Minibinder replacements against a Pseudomonas AAA domain-containing protein

The target is an AAA domain-containing protein from Pseudomonas, possibly a single domain of it. Its site is a patch of helices and loops where aromatic and aliphatic side chains lie among charged ones, many of them acidic.

Target sequence: MQMNVIRGERATGKTTKLRELAQAAGLAEEEIIHADFFEDDEIEMLVRNRLAKGAKVVCINDCYEATVTHLTRADSSFPADVIIHAVVRA

Starting minibinder, 67 residues: MRRNRRISRERLEEVIRRAAERLRRRGLSINEFIERLRQVIDQAFEAQGGSISNEDFREALRAVLSQ

Every structure and outcome here is a computed prediction, unconfirmed by experiment.

Binder helix 1 lies against target D36 and F37, while binder helix 2 runs past target H34, F38, L46 and R50. Each mutant is made from and compared with the parent, meaning the best design so far. Replacements carry forward only when a mutant becomes the new parent.

L23P with E46R has a large predicted consequence for complex formation: a loss. In the parent, binder L23 rests on target F37, while binder E46 lies against target L46, hydrogen-bonds to N49 through backbone and forms a salt bridge with R50. The mutant cannot be placed reliably. Proline may disrupt helix 1, and arginine would face a like charge.

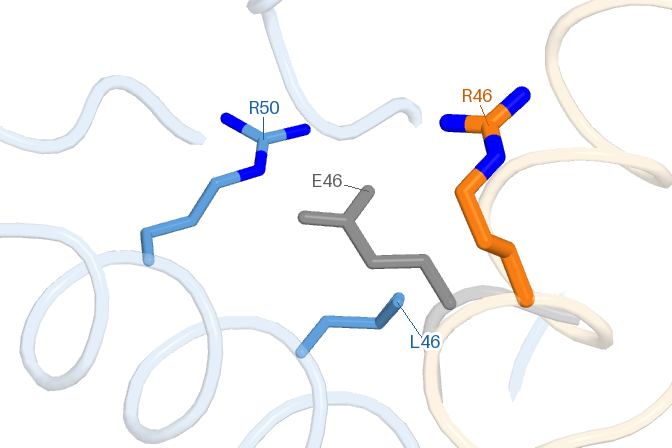
Binder E46R beside target L46 and R50, with the old side chain gray, the new one orange and target residues blue. Each close-up shows one of several predicted models, with close polar atoms joined by dashes; some don't hold up in repeat predictions, and the text doesn't count them.

Modeling suggests that, with Q43M and E46D, the binder loses much of its affinity. Binder Q43, on helix 2, hydrogen-bonds to the backbone of target E30, I32 and H34, which methionine's side chain cannot do. Aspartate keeps the charge at position 46 but shortens its reach. No dependable pose emerges, so either could be responsible.

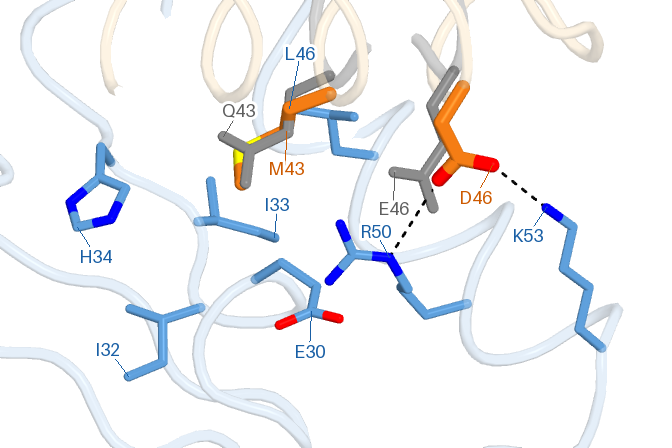
Binder Q43M and E46D with target E30, I32, I33, H34, L46, R50 and K53.

R22N with E46M yields a binder predicted to grip the target far less firmly than the parent. Binder R22, on helix 1, normally bonds to the backbone of target D36 and leans on F37. The mutant's placement is uncertain, but asparagine may be too short for that role, and methionine has no charge to offer target R50.

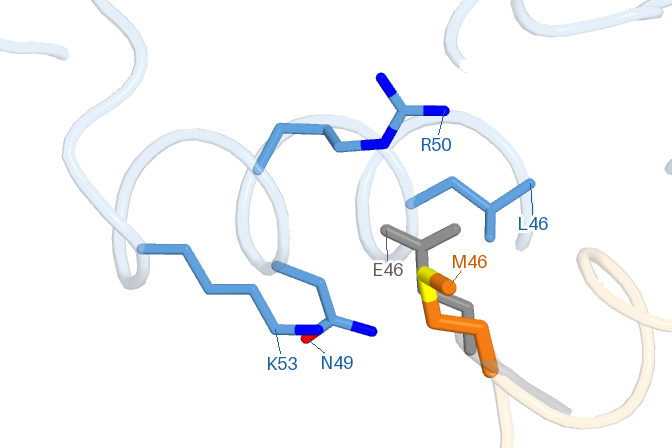
Binder E46M near target L46, N49, R50 and K53.

For A44V with E46Y, the computed effect on complex formation is a large loss. Binder A44, on helix 2, sits against target F38, where a branched side chain may not fit. Tyrosine also trades the salt-bridging carboxylate for a bulky ring. Without a trustworthy pose, both explanations remain inferences.

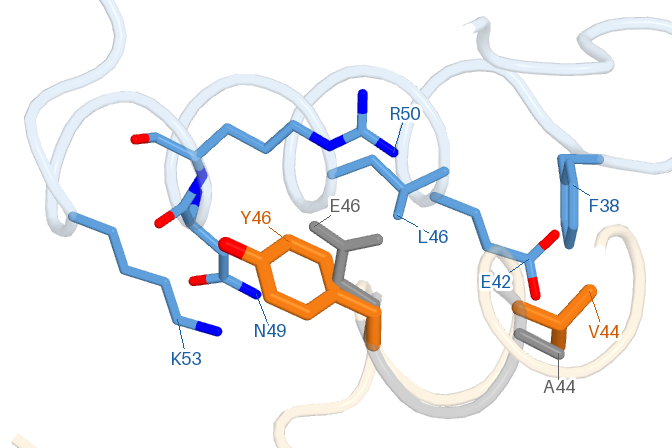
Binder E46Y and A44V laid onto the parent's pose, with target F38, E42, L46, N49, R50 and K53.

Modeling suggests that V40L with A47V costs the binder a great deal of affinity. Both sit on helix 2. Binder L40 still meets target H34 and F37, and V47 extends alanine's contact with target L46 to F38 and E42. However, binder L23 leaves target F37 and binder Q43 leaves target L46, so added bulk may disturb how the helices sit.

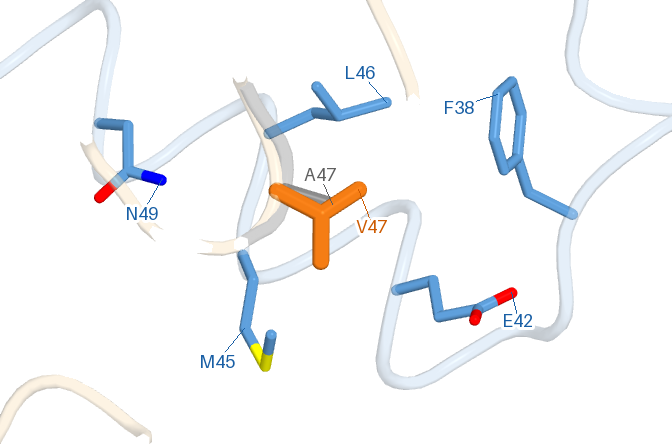
Binder A47V among target F38, E42, M45, L46 and N49.

R22H with Q43N gives a binder expected to hold the target much more weakly than the parent. Its bound position is unresolved. Asparagine keeps glutamine's amide but is a carbon shorter, perhaps too short to reach the backbone around target I32. Histidine may likewise miss the backbone of target D36, which arginine reaches.

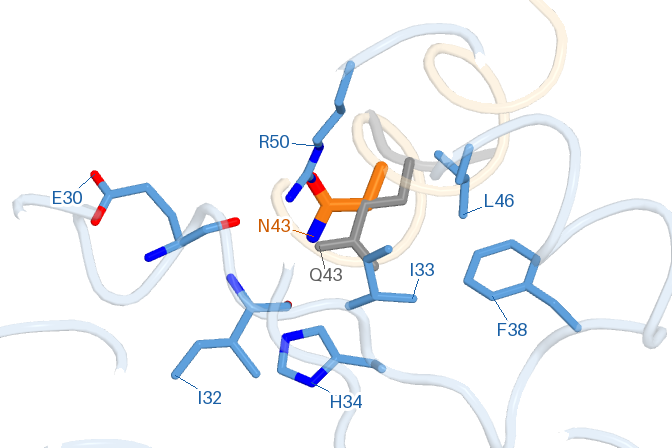
Binder Q43N laid onto the parent's pose, with target E30, I32, I33, H34, F38, L46 and R50.

The predicted consequence of R22A with E46Q is a large loss in complex formation. Alanine removes the long side chain that reaches target D36 and F37, while glutamine keeps glutamate's shape without its charge attraction to target R50. No reliable complex forms in the model, and the two effects cannot be separated.

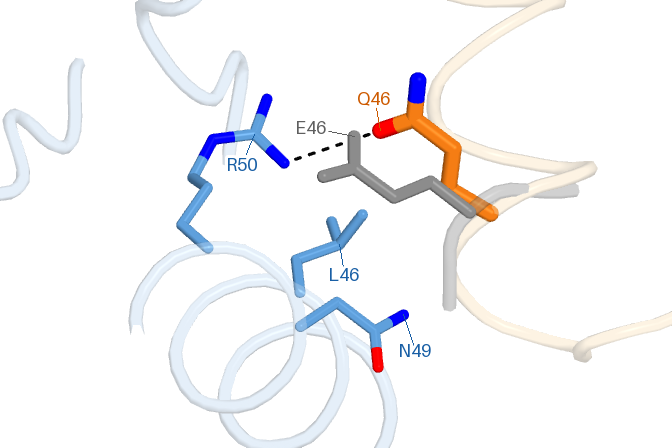
Binder E46Q beside target L46, N49 and R50.

With E46Q and A47K, modeling suggests that affinity falls sharply. Binder position 46 is again neutral, and a long cationic side chain replaces the methyl group resting on target L46. Lysine may suit that nonpolar spot poorly, although the mutant's pose is too uncertain to show it.

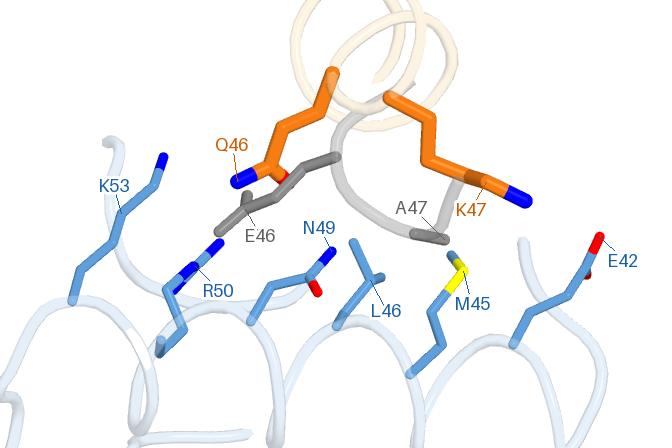
Binder E46Q and A47K with target E42, M45, L46, N49, R50 and K53.

A19V with E46Q yields a binder predicted to grip less firmly than the parent. On helix 1, binder V19 keeps alanine's contact with target F37. Binder Q46 only grazes target L46, N49 and R50, and binder Q43 slips off target L46, which suggests that the salt bridge helps seat helix 2. This milder loss also hints that R22A and A47K add damage of their own in the earlier E46Q mutants.

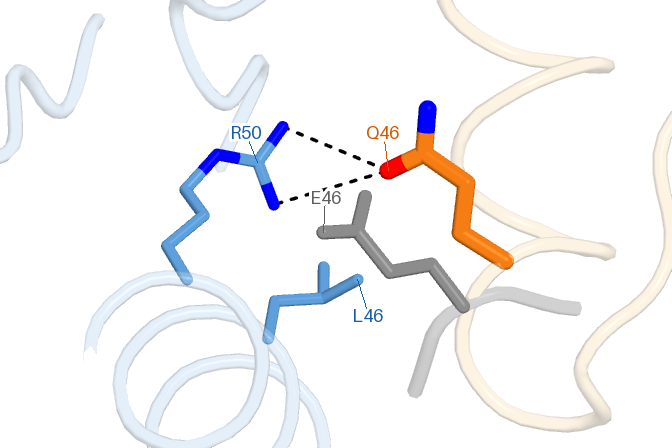
Binder E46Q next to target L46 and R50.

For L23D with Q39L, the modeled effect on complex formation is a loss. Binder D23 gives up leucine's contact with target F37. On helix 2, binder L39 still touches target E30 and H34 but lacks glutamine's hydrogen bond to the histidine. Binder R22 and R26 also release target D36. New contacts, from binder R11 to the target F37 backbone and binder A47 to target E42, apparently do not compensate.

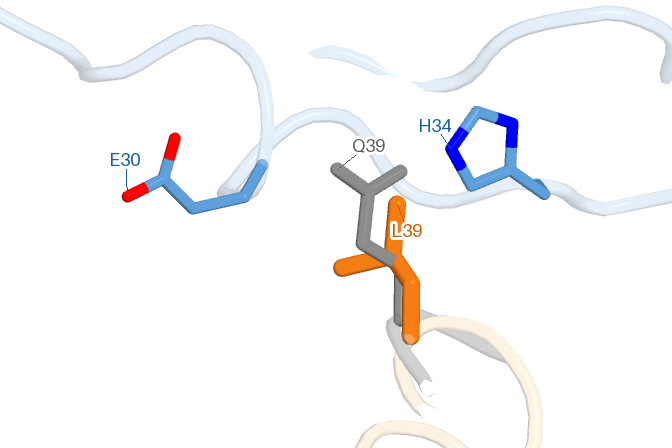
Binder Q39L with target E30 and H34.

Modeling suggests that, upon A44T and E46R, the binder loses affinity heavily. Threonine brings a branched, polar group to where alanine meets the ring of target F38, and arginine reverses the charge facing target R50. Both are plausible liabilities, but there is no credible pose in which to check them.

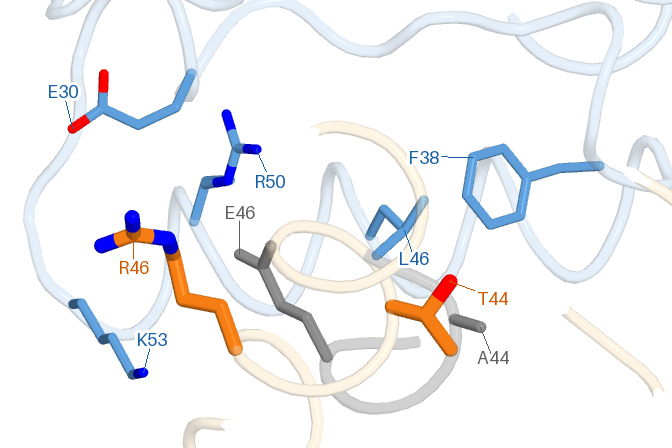
Binder E46R and A44T with target E30, F38, L46, R50 and K53.

A47V with L65Y yields a binder predicted to grip about as firmly as the parent, which stays unchanged. Binder V47 adds target E42 and M45 to its contact with L46, while position 65, on helix 3, makes no lasting contact as either residue. Valine thus seems tolerated at 47, pointing to V40L as the likelier problem in their earlier pairing.

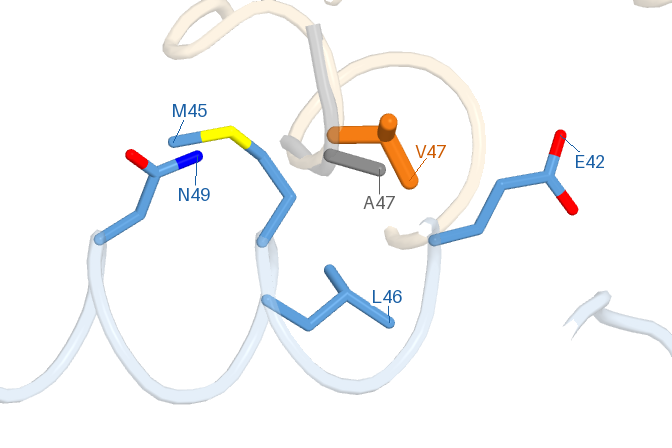
Binder A47V beside target E42, M45, L46 and N49.

The computed result of R36N with E46H is a large loss in complex formation. Binder R36, on helix 2, lies against target H34, close to the like charge of target R19. Asparagine would ease that repulsion but may sacrifice the packing, and a mostly neutral histidine is a poor partner for target R50. The mutant finds no well-defined position.

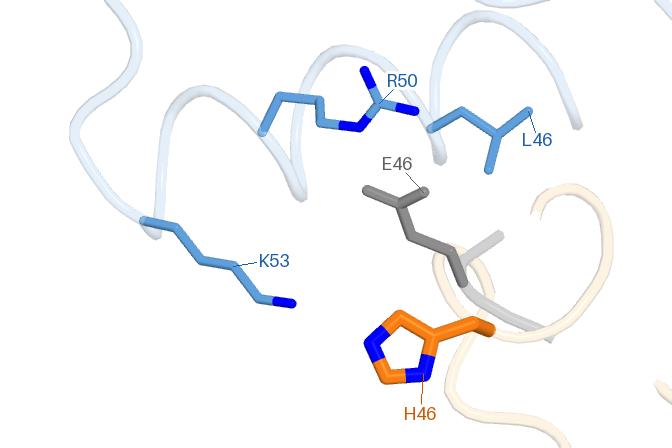
Binder E46H near target L46, R50 and K53.

Modeling suggests that R36H with Q39K lowers affinity. Binder H36 no longer holds a contact with the target, and K39 merely brushes target E30, without the hydrogen bond to H34. Binder V40 also leaves target H34, and binder L23 and R26 disengage from target F37 and D36. Although binder A47 gains target E42, loosening around the target histidine probably matters more.

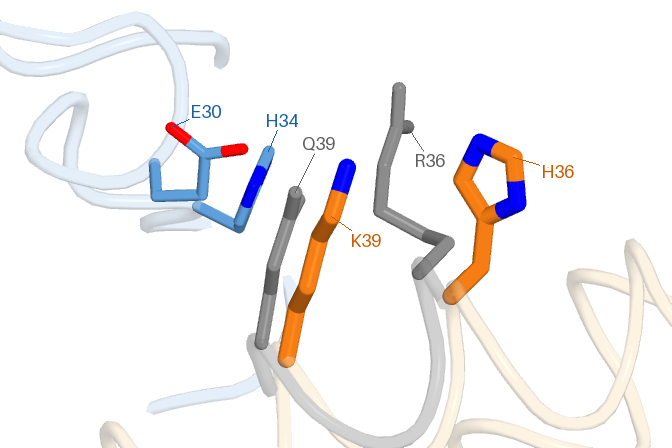
Binder Q39K and R36H with target E30 and H34.

V40M with Q43M produces a binder expected to grip far less firmly than the parent. A longer side chain replaces the compact valine against target H34 and F37, and the amide that bonds to the target backbone disappears. The pose is unreliable, but the result agrees with the earlier losses involving either position.

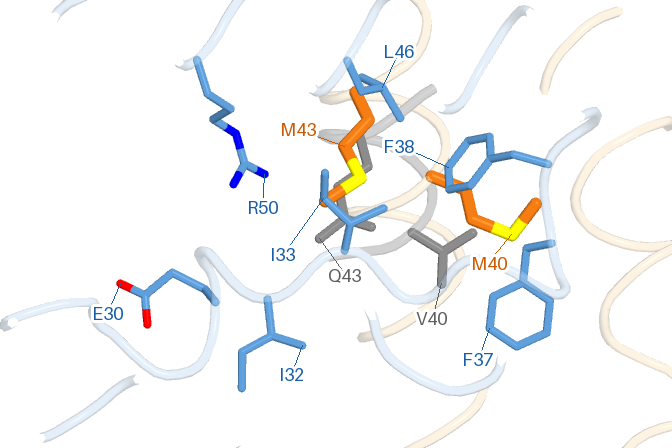
Binder Q43M and V40M among target E30, I32, I33, F37, F38, L46 and R50.

For R26Y with E46K, the predicted effect on complex formation is a large loss. In the parent, binder R26 on helix 1 pairs with target D36, as binder E46 does with target R50. Tyrosine removes one charge and lysine reverses the other, so presumably neither salt bridge survives. The model cannot settle on a placement.

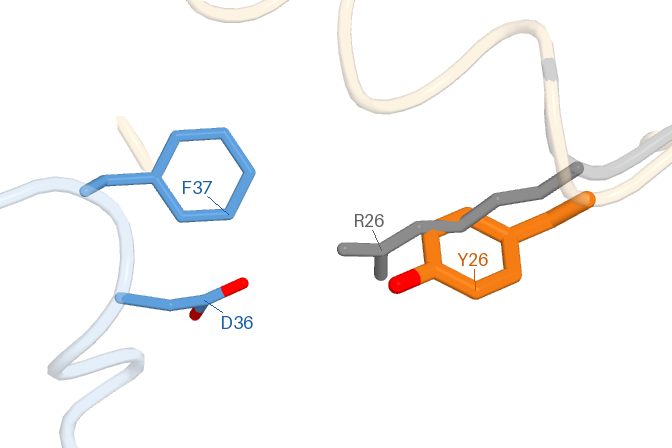
Binder R26Y laid onto the parent's pose, beside target D36 and F37.

Modeling suggests that, with R22E and N54D, the binder gains greatly in affinity, and this mutant becomes the parent. Binder E22 still rests on target F37, while binder R18 takes over the bond to the target D36 backbone. Binder R11 bonds to the target F37 backbone and binder A47 reaches target E42, though binder L23 leaves target F37. Position 54, on helix 3, has no stable contact before or after. The rearranged helix 1 contacts may explain the gain, but neither replacement is tested alone.

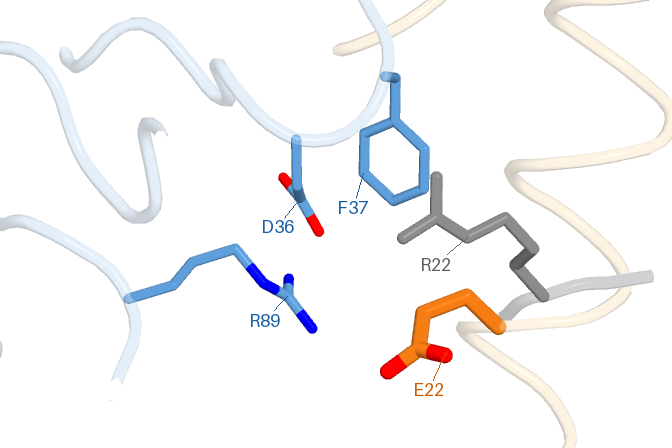
Binder R22E with target D36, F37 and R89.

R36T with A47V yields a binder predicted to grip less firmly than the new parent. Binder T36 only skims target H34, while V47 adds target M45. Binder E46 loses its packing against target R50, and binder R26 approaches the like charge of target R89. Since valine appears tolerated in the earlier parent, the lost arginine packing is the likelier cause.

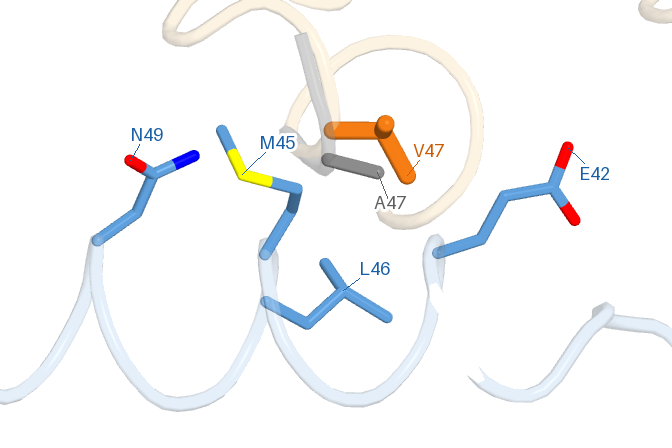
Binder A47V near target E42, M45, L46 and N49.

For R2D with E32D, the computed consequence for complex formation is a gain, and both replacements carry forward. Neither binder position 2, in a loop, nor 32, on helix 2, contacts the target consistently before or after, so contacts do not explain the result. A less positive binder or a subtle shift in its fold might contribute.

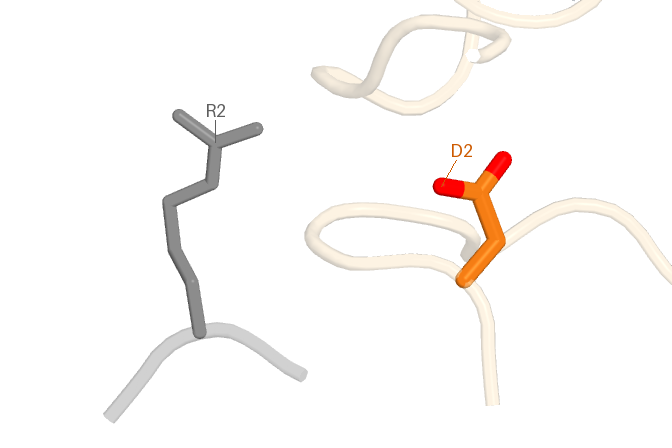
Binder R2D, with the preceding design laid onto the mutant's pose and no target residue close enough to draw.

The best design overall carries R2D, R22E, E32D and N54D. It is predicted to bind far better than the start, and its interface is modeled with confidence.

Final sequence: MDRNRRISRERLEEVIRRAAEELRRRGLSINDFIERLRQVIDQAFEAQGGSISDEDFREALRAVLSQ

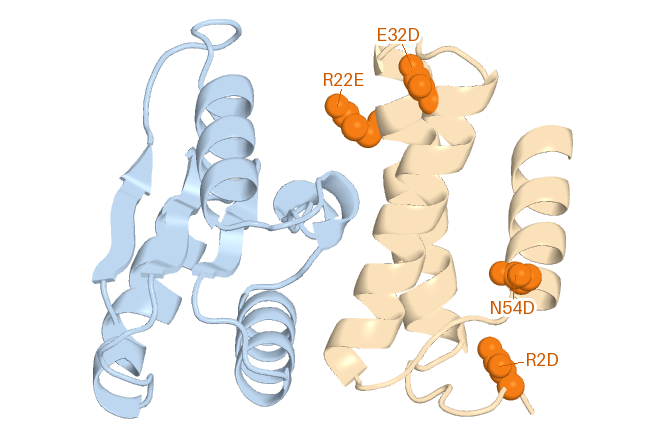
The whole final complex, with the target pale blue, the binder pale orange and side chains that differ from the start as orange spheres.

The predictions favor a binder that covers target F37, F38 and L46 and surrounds them with well-matched polar contacts. On binder helix 2, that means glutamine at 43, which bonds to the backbone of target I32 and H34 in the final design, and glutamate at 46, opposite target R50. Every mutant altering either fares worse, even with conservative replacements, though always alongside a second change. Compact nonpolar side chains suit binder positions 40, 44 and 47, with some room for valine at 47. Binder R36 and Q39 appear worth keeping against target H34, despite nearby target R19.

On helix 1, the favored arrangement sets binder R18, A19 and E22 against target F37, and binder V15 against target F38. Binder arginines supply the polar links: R11 and R18 reach the target backbone, and R11 and R26 form salt bridges with target E42 and D36, respectively. Aspartates at binder positions 2, 32 and 54 accompany the gains without a clear structural role. The predictions argue against neutralizing or reversing the charge at binder position 46 and against shortening or removing the amide side chain at 43. More tentatively, they disfavor extra bulk at 40 or 44, proline or aspartate at 23, and lysine at 47.